The binder covers a surface of the target made of a short β-strand, the end of the helix leading into it, and one face of a helix near the C-terminus. The target is a YbaB/EbfC family nucleoid-associated protein from Bacteria candidate phyla, and the binder is a 125-residue nanobody. All structures and binding effects described here are computed, and none has been measured.

Target sequence: MFDKIKDLYHLKKQASALQKELSETIIEVTSPDDLIKVEMSCDQKVKSIHIDASYLDPSRQENLELQLKNVLASALSQSQQVAANKMKEMGGLEGLMGGM

Starting nanobody: QVQLVESGGGSVQAGGSLRLSCAASGSISSFNSVGWFRQAPGKEREGVAALNVRDGRTYYADSVKGRFTVSLDNAKNTVYLQMNSLKPEDTALYYCAAILRNVRTRNPWIGYVYWGQGTQVTVSA

In silico complex, binder last:
Amino acid sequence: MFDKIKDLYHLKKQASALQKELSETIIEVTSPDDLIKVEMSCDQKVKSIHIDASYLDPSRQENLELQLKNVLASALSQSQQVAANKMKEMGGLEGLMGGM
Amino acid sequence: QVQLVESGGGSVQAGGSLRLSCAASGSISSFNSVGWFRQAPGKEREGVAALNVRDGRTYYADSVKGRFTVSLDNAKNTVYLQMNSLKPEDTALYYCAAILRNVRTRNPWIGYVYWGQGTQVTVSA
């Protein structure tokens, strides 16, 4: 029973280290034309968005919105894959996964 | 679509050697890194060895340092894991995995999103 309290403390330290590692792992996704670039950390925080000035033409608004949506969705999907795979390496610790 | 195929697993007595291969369907130059991971029944999957494709740097888990060597053959588009002085504790399912070039990390064990199906290594006492 008291061994589980020490195990919980150890698990909390592992979760904190995992969060730090994920926050330091960056996914970079660009649109096919290289004019839109998003960086997202694997703890799912957007770090930067770059949009080339050529997209600031009002006639290109609809294309900009579509491409940005696609780039963000790709970055989010890849960041989730990285996090999920790292959690599988940790043997699927349920308390740790639930705290994330 | 990137596909990774492991081969070279098998059964061996303690003290023996095995060489695992990881063949990639696409060019290895599209990766940042290739790594070897293992998972024994009831245990967490753990990183074993990794190779940064760009600069050739290698990384090893403490439990395998001096016994395992990861290497790349560019002509064959294949990454190898030479496993020497095998111990019963090395018994596991071994996976090859890759980090794409668009991922940046300083931790050699994180960022892997493409995985092979695994090859079994069994080391008997």
């Amino acid at each position: 029973m008291f061994d589980k309290i020490k195990d919980l403390y150890h698990l909390k330290k592992q979760a904190s280290a995992l969060q730090k590692e994920l926050s330091e792992t960056i996914i970079e996704v660009t649109s096919p034309d290289d004019l839109i670039k998003v960086e997202m950390s694997c703890d799912q925080k957007v770090k930067s968005i770059h949009i080339d000035a050529s997209y600031l033409d009002p006639s290109r608004q609809e294309n900009l919105e579509l491409q940005l949506k696609n780039v963000l969705a790709s970055a989010l999907s890849q960041s989730q894959q990285v996090a999920a795979n790292k959690m599988k390496e940790m043997g699927g610790l349920e308390g740790l996964m639930g705290g994330m | 679509q990137v596909q990774l195929v492991e081969s070279g697993g098998g059964s061996v007595q303690a003290g023996g050697s095995l060489r695992l291969s990881c063949a990639a369907s696409g060019s290895i130059s599209s990766f940042n890194s290739v790594g070897w991971f293992r998972q024994a029944p009831g245990k967490e999957r753990e990183g074993v060895a990794a190779l940064n494709v760009r600069d050739g740097r290698t990384y090893y888990a403490d439990s395998v340092k001096g016994r395992f060597t990861v290497s790349l053959d560019n002509a064959k588009n294949t990454v190898y894991l030479q496993m020497n002085s095998l111990k019963p504790e090395d018994t596991a399912l071994y996976y090859c995995a890759a980090i794409l070039r668009n991922v940046r990390t300083r931790n050699p064990w994180i960022g892997y999103v493409y995985w092979g199906q695994g090859t079994q290594v069994t080391v008997s006492a």

Residues are numbered sequentially along each chain, without an antibody numbering scheme. At the start, the nanobody's CDR3 loop runs along target Ile26 to Glu28 and reaches both helices, while framework Glu44 and Trp115 meet the C-terminal one. Each step is compared with the parent, the best design so far, and only steps that improve on it are carried forward. Substitutions are in the nanobody, and in CDR3 unless noted.

## Step 1

Trp109Glu replaces an aromatic residue that only grazes target Glu89. Predicted affinity decreases. The variant cannot be placed on the target with confidence, perhaps because the new carboxylate is repelled by Glu89 or because the indole helps shape the loop.

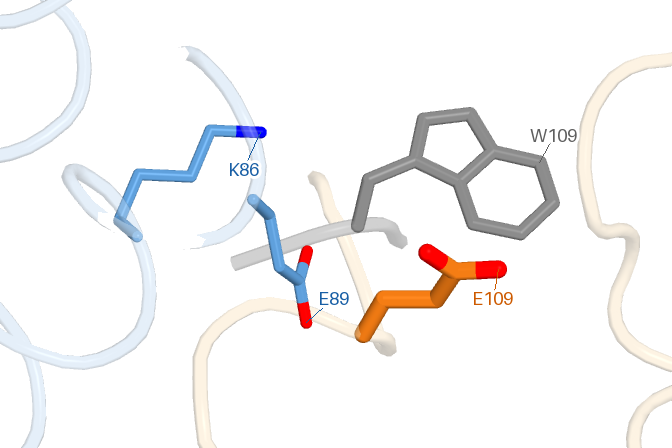
Trp109Glu near target Lys86 and Glu89, with the old side chain gray, the new one orange and target residues blue. Each close-up shows one of several predicted models, with close polar atoms joined by dashes; the description keeps to bonds found in a majority of the models.

## Step 2

Thr105Leu + Ile110Trp + Tyr112Ala alters a threonine that lies against target Thr25 and hydrogen-bonds to it, an isoleucine resting on target Glu21 and Lys86, and a tyrosine brushing target Asn85. The variant is predicted to bind worse. Its position is uncertain; tryptophan may be too large to fit between the helices, but the substitutions cannot be judged separately.

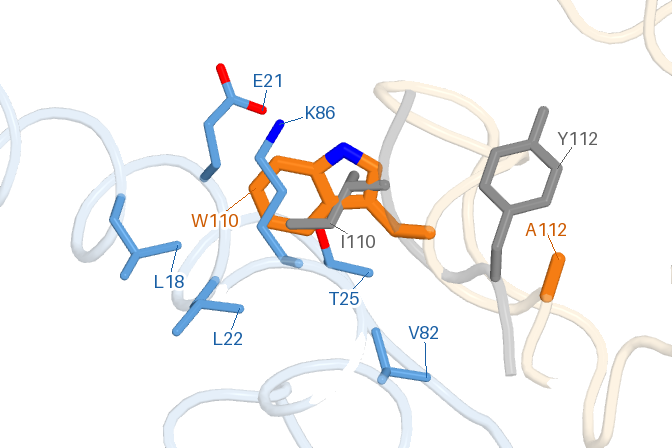
Ile110Trp and Tyr112Ala with target Glu21, Thr25, Val82 and Lys86.

## Step 3

Arg106Pro exchanges a flexible, charged residue that has no lasting contact with the target. The substitution is predicted to boost binding, and the variant becomes the parent. The proline ring sits against target Glu24. Proline also restricts the backbone, so it may hold the loop in a shape suited to the end of the helix.

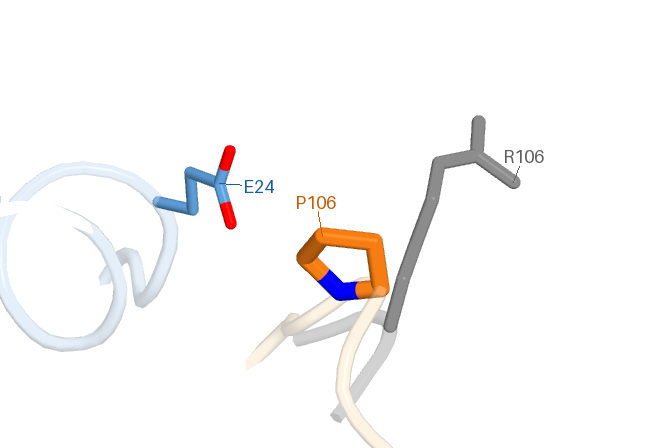
Arg106Pro beside target Glu24.

## Step 4

Pro106Ile + Gly111Pro removes the ring next to target Glu24 and introduces one at a glycine that skims target Val82. The predicted effect is strongly negative. No reliable binding geometry emerges. Plausibly the loop loses a useful restraint at 106 and acquires an awkward one at 111, since proline cannot adopt many of glycine's backbone angles.

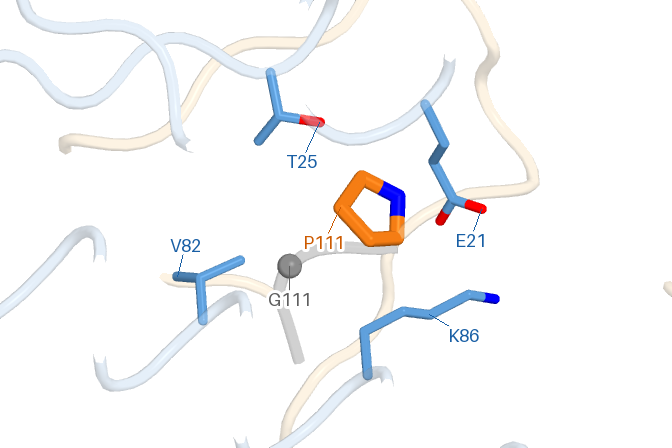
Gly111Pro with target Glu21, Thr25, Val82 and Lys86.

## Step 5

In Thr105Arg + Tyr112Thr, the old threonine hydrogen-bonds to target Thr25 and the tyrosine is only marginally in contact with target Asn85. The variant is far inferior by the score. With no dependable model of the complex, the cause is open: arginine may be too long for the site, or the loop may need the tyrosine for support.

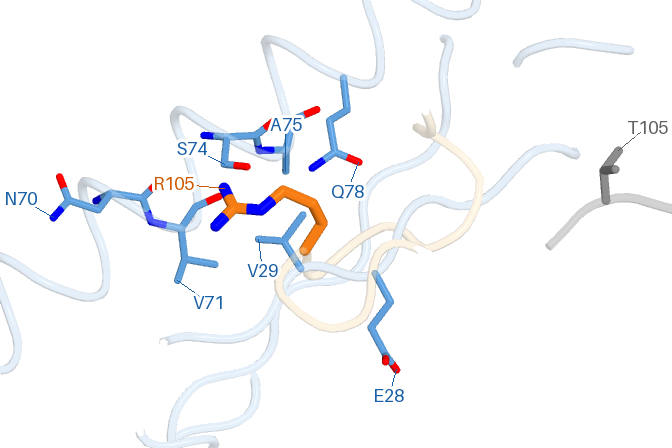
Thr105Arg, with the variant laid onto the parent's pose, shown with target Glu28, Val29, Ser74 and Gln78.

## Step 6

Arg104Pro + Ile110Gly affects both the strand and the helices. Arg104 lies on target Ile26, pairs with its backbone and forms a salt bridge with target Glu39, while Ile110 leans on target Glu21 and Lys86. Predicted affinity decreases sharply, and the placement becomes unreliable. Either change could be responsible, as proline lacks the amide hydrogen used in strand pairing and glycine has no side chain to fill the space between the helices.

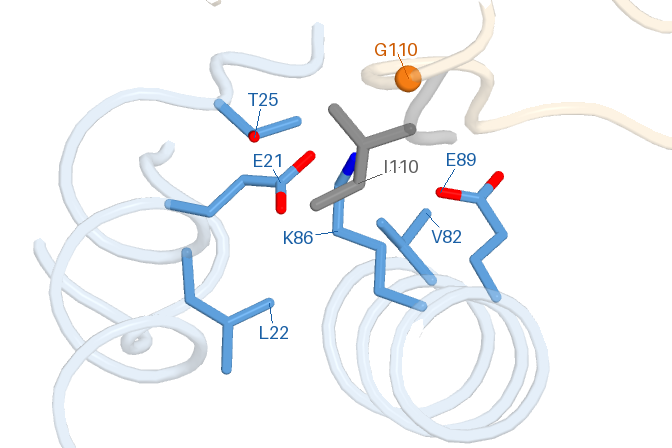
Ile110Gly among target Glu21, Leu22, Val82 and Lys86.

## Step 7

Three substitutions come together in Asn102Val + Arg104Lys + Trp109Glu. Asn102 hydrogen-bonds to target Gln78 and to the backbone of target Glu28, Arg104 engages target Ile26 and Glu39, and Trp109 lightly contacts target Lys86 and Glu89. The combination is predicted to diminish binding.

The nanobody shifts. Val102 only brushes the strand, Lys104 keeps the backbone bond to Ile26 without the salt bridge, and Glu109 makes no stable contact. Nanobody Arg101 now pairs with Glu28 and nanobody Leu100 meets Gln78, which apparently does not compensate. Trp109Glu, unfavorable alone in step 1, may account for part of the loss.

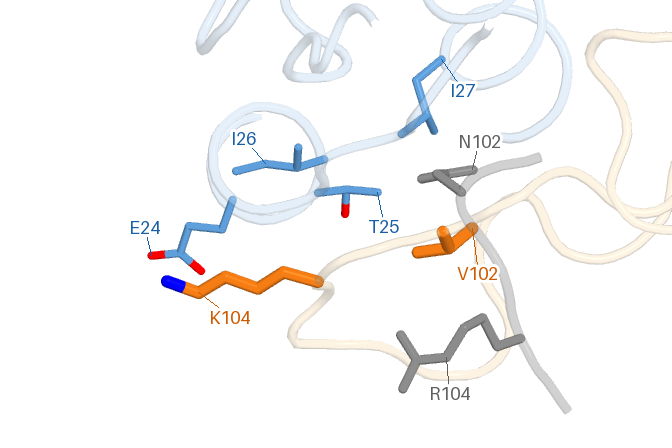
Arg104Lys and Asn102Val along target Glu24 to Ile27, with the old binder laid onto the new pose.

## Step 8

Asn102Leu + Arg104Asn changes the residues that pair with the backbones of target Glu28 and Ile26. The variant is predicted to bind much worse. Its location on the target is poorly defined. Leucine is about the size of asparagine but has no polar side chain to offer hydrogen bonds, a plausible cause that this pair does not isolate.

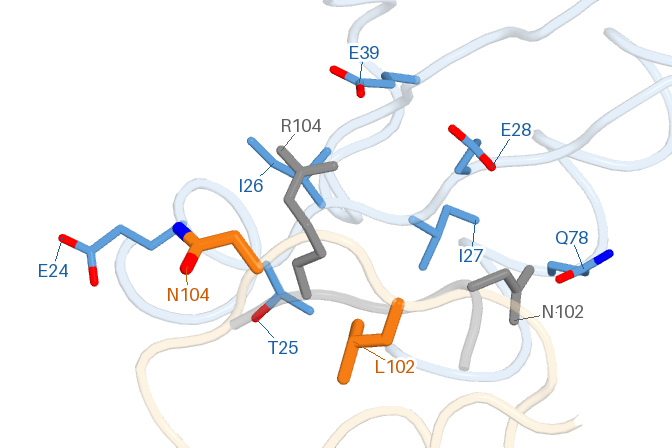
Asn102Leu and Arg104Asn with target Ile26, Glu28, Glu39 and Gln78.

## Step 9

Pro106Ala + Gly111Asn replaces the proline against target Glu24 and the glycine just reaching target Val82. The predicted effect is large and negative. Ala106 has no persistent partner, whereas Asn111 hydrogen-bonds to target Thr25 and Lys86. Nanobody Asn102 and Val103 gain contact with the strand, but Thr105 loses its bond to Thr25, Ile110 leaves Lys86, and Val113 leaves target Gln81. The new hydrogen bonds seem to come at the expense of the loop's wider fit.

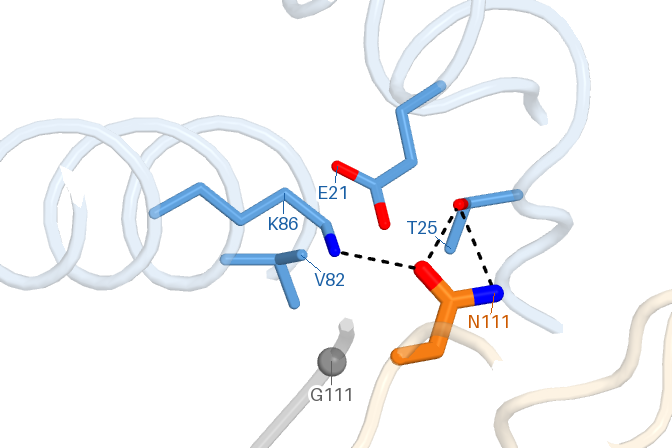
Gly111Asn with target Glu21, Thr25, Val82 and Lys86.

## Step 10

Gly111Lys alone puts a long, cationic side chain at the position that skims target Val82. It is predicted to diminish binding greatly, and no trustworthy complex results. Lysine could be repelled by target Lys86. However, the proline and asparagine variants also fared poorly, albeit with other substitutions, which suggests a need for glycine's small size or backbone freedom.

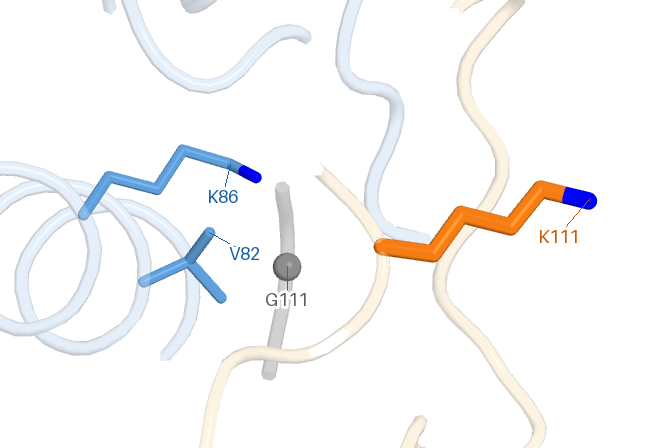
Gly111Lys near target Val82 and Lys86.

## Step 11

Val103Phe + Arg104Trp + Tyr112Leu replaces a valine loosely touching target Thr25 to Ile27, the arginine bridging to target Glu39, and the tyrosine near target Asn85. By the score, the variant is markedly inferior. The model gives it no clear position. Adjacent large rings might crowd the strand pairing, though the loss of Tyr112 could matter as well.

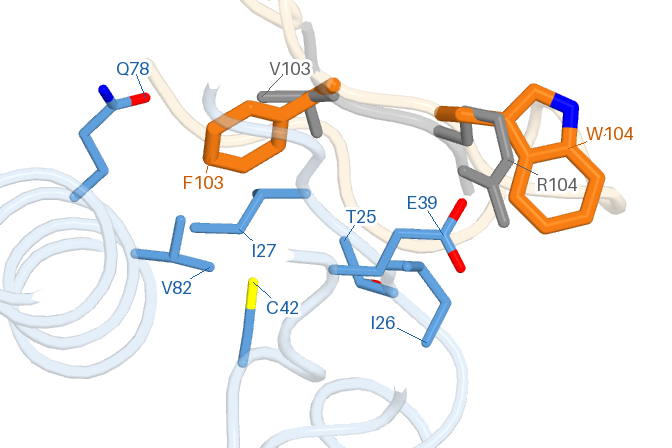
Arg104Trp and Val103Phe with target Thr25, Ile26, Ile27 and Glu39.

## Step 12

Asn102Tyr changes only the residue that hydrogen-bonds to target Glu28 and Gln78. Predicted affinity decreases steeply, and the binding mode is no longer well defined. Together with the valine and leucine variants, this suggests that the site needs a compact amide able to bond at short range. Tyrosine is bulkier and carries its polar group much farther out.

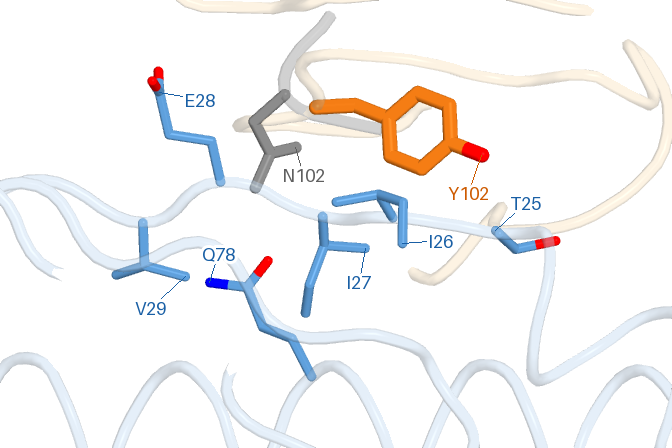
Asn102Tyr with target Ile27, Glu28, Val29 and Gln78.

## Step 13

Arg104Tyr removes the charge from the residue that pairs with target Ile26 and bridges to target Glu39. The predicted effect is about neutral, so the parent is retained. Tyr104 keeps the backbone bond and lies against target Glu28 as the nanobody shifts. Nanobody Gly111 and Trp115 gain hydrogen bonds to target Glu21 and Glu89, and Val113 moves from target Gln81 to Lys86, while Thr105 loses its bond to target Thr25 and Ile110 leaves Lys86. The salt bridge thus appears replaceable.

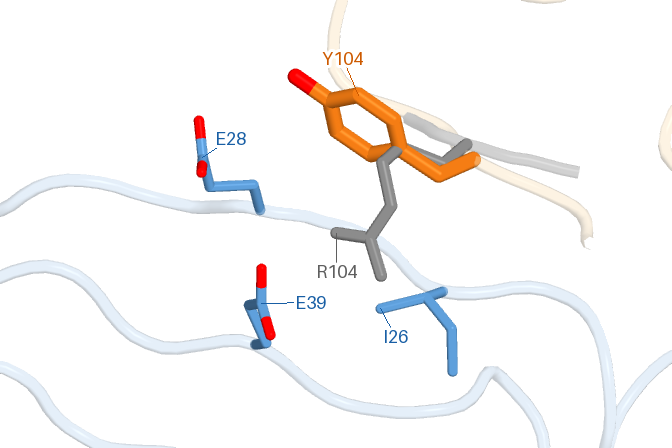
Arg104Tyr with target Ile26, Glu28 and Glu39.

## Step 14

Arg104Thr + Thr105Pro replaces the side chains that form the salt bridge to target Glu39 and the hydrogen bond to target Thr25. The variant is predicted to bind better and becomes the parent.

Thr104 preserves the backbone bond to target Ile26, and Pro105 only grazes Thr25. Nanobody Val103 settles on target Ile27, Pro106 gains contact with Thr25, and Trp109 forms a backbone hydrogen bond with target Lys86. Threonine favors strand geometry and consecutive prolines stiffen a loop, so a better-organized backbone may outweigh the lost polar contacts. Neither substitution is tested alone.

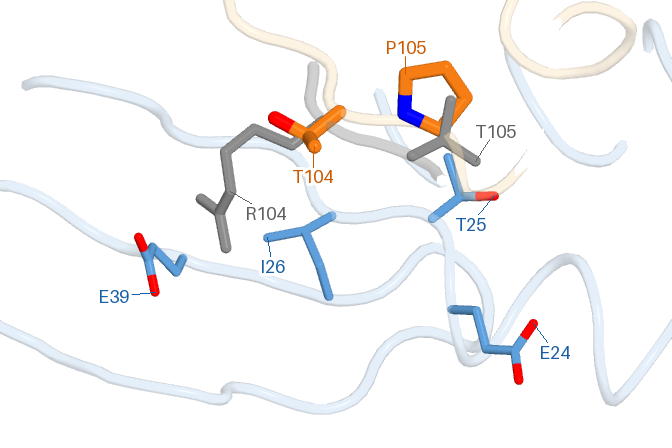
Arg104Thr and Thr105Pro with target Glu24, Thr25, Ile26 and Glu39.

## Step 15

Asn102Tyr + Val103Glu alters the asparagine bonded to target Glu28 and Gln78 and the valine resting on target Ile27. The predicted effect is strongly negative, with no credible placement. Tyr102 alone was similarly costly in step 12, so little can be inferred about Glu103, although a charge is a poor chemical match for isoleucine.

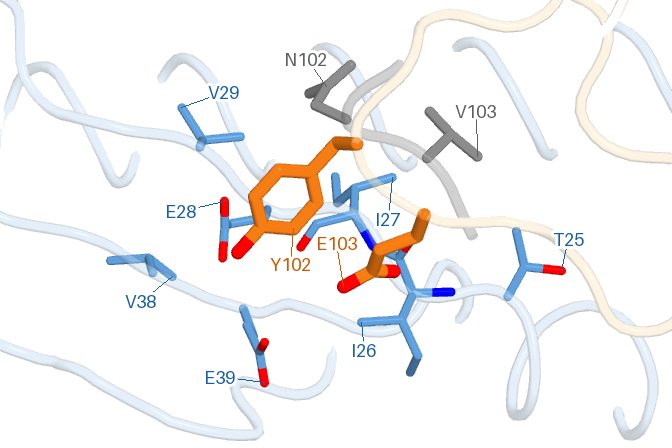
Asn102Tyr and Val103Glu, with the variant laid onto the parent's pose, shown with target Thr25 to Val29.

## Step 16

Val103Ala + Trp109Pro shortens the side chain on target Ile27 and replaces the residue that has a backbone hydrogen bond with target Lys86. The variant is predicted to bind far worse. Its orientation is uncertain. Alanine offers less hydrophobic surface, and proline may distort the backbone near Lys86; either or both could contribute.

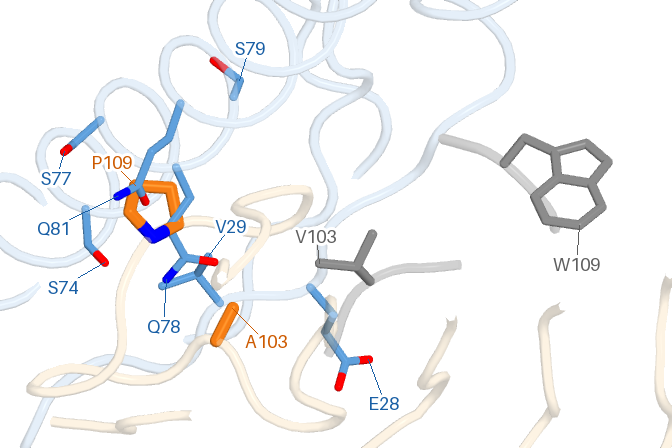
Val103Ala and Trp109Pro, with the variant laid onto the parent's pose, shown with target Glu28, Ser74, Gln78 and Gln81.

## Step 17

Asn102Ser + Ile110Val + Gly111Asp shortens the residue bonded to target Glu28 and Gln78, trims the one against target Glu21 and Lys86, and adds a charge near target Val82. Predicted affinity decreases greatly, and the complex cannot be modelled reliably. Serine may fall short of asparagine's partners, but the loss of Gly111 could suffice, as it did in step 10.

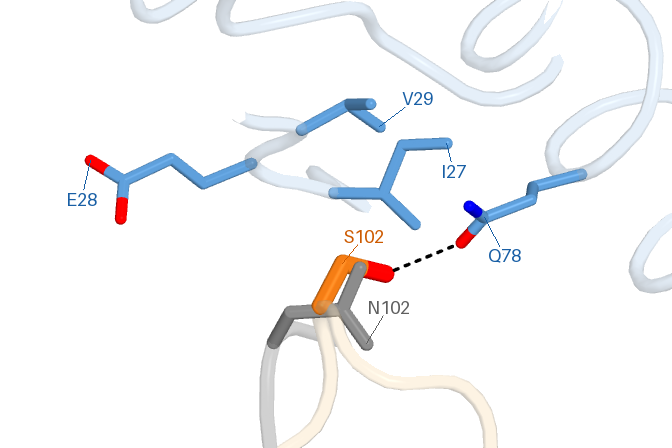
Asn102Ser with target Ile27, Glu28, Val29 and Gln78.

## Step 18

Ser30Asn + Val103Ile + Val113Ile changes a CDR1 serine with no regular target contact and two valines, Val103 on target Ile27 and Val113 on target Gln81 and Val82. The variant is superior by the score, and all three substitutions are kept.

Asn30 still has no stable target partner. Ile103 makes light contacts from target Thr25 to Ile27 and with Gln78 and Val82, while Ile113 extends its packing to Gln78. In the framework, Glu44 meets target Glu89, and Arg45 lies against target Lys88 and hydrogen-bonds to the backbone of target Asn85. Slightly larger branched side chains probably fill the interface better, though the individual contributions are unresolved.

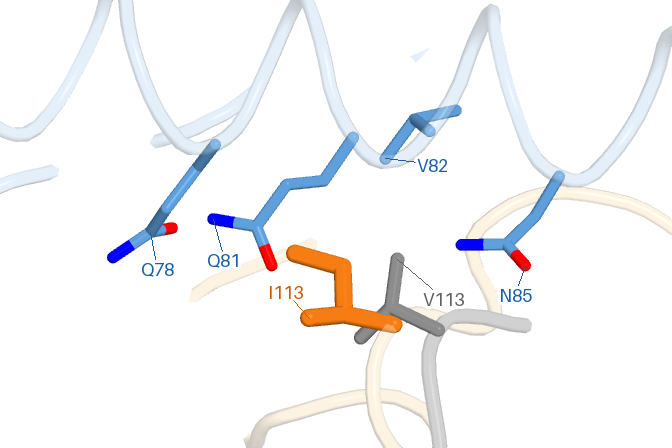
Val113Ile with target Gln78, Gln81, Val82 and Asn85.

## Final design and the target's preferences

The best design overall carries Ser30Asn + Val103Ile + Arg104Thr + Thr105Pro + Arg106Pro + Val113Ile. It is predicted to bind far better than the starting nanobody, and its interface is modelled with confidence.

Final nanobody: QVQLVESGGGSVQAGGSLRLSCAASGSISNFNSVGWFRQAPGKEREGVAALNVRDGRTYYADSVKGRFTVSLDNAKNTVYLQMNSLKPEDTALYYCAAILRNITPPNPWIGYIYWGQGTQVTVSA

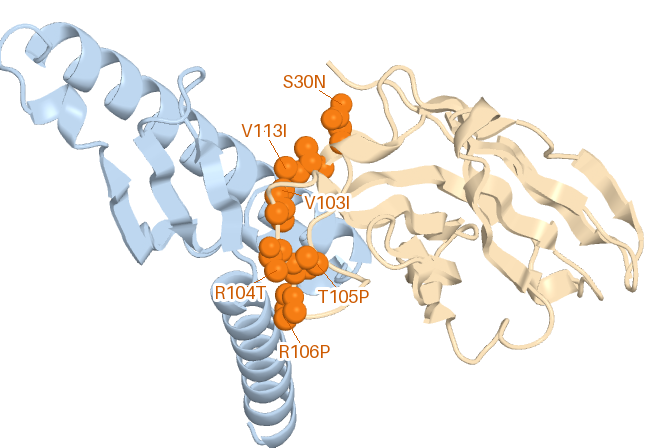
The whole final complex, with the target pale blue, the nanobody pale orange and side chains that differ from the start as orange spheres.

Along the target's strand, the predictions favor backbone pairing. Nanobody position 102 suits asparagine, which bonds to target Glu28 and Gln78, and 103 suits valine or isoleucine. Position 104 keeps its backbone bond to target Ile26 with several side chains and needs no positive charge. Prolines at 105 and 106 suit the turn past target Glu24 and Thr25, with the clearest evidence for 106.

Against the helices, the predictions favor branched hydrophobic residues: nanobody Ile110 on target Glu21, Val82 and Lys86, and Ile113 on target Gln78, Gln81 and Val82. Hydrogen bonds surround them, from nanobody Asn107 to target Glu21, Trp109 to Lys86, and Arg45, Tyr112 and Trp115 to Asn85. Framework Phe37 and Glu44 cover target Glu89.

The clearest substitutions to avoid, each unfavorable alone in the predictions, are tyrosine at 102, glutamate at 109 and lysine at 111. Every variant that replaces Asn102, Trp109, Ile110, Gly111 or Tyr112 is predicted to bind worse, although for 110 and 112 the evidence comes only from combinations. Overall, the predictions favor a stiffened, closely fitting CDR3 that keeps Gly111 over one with added charges or large rings.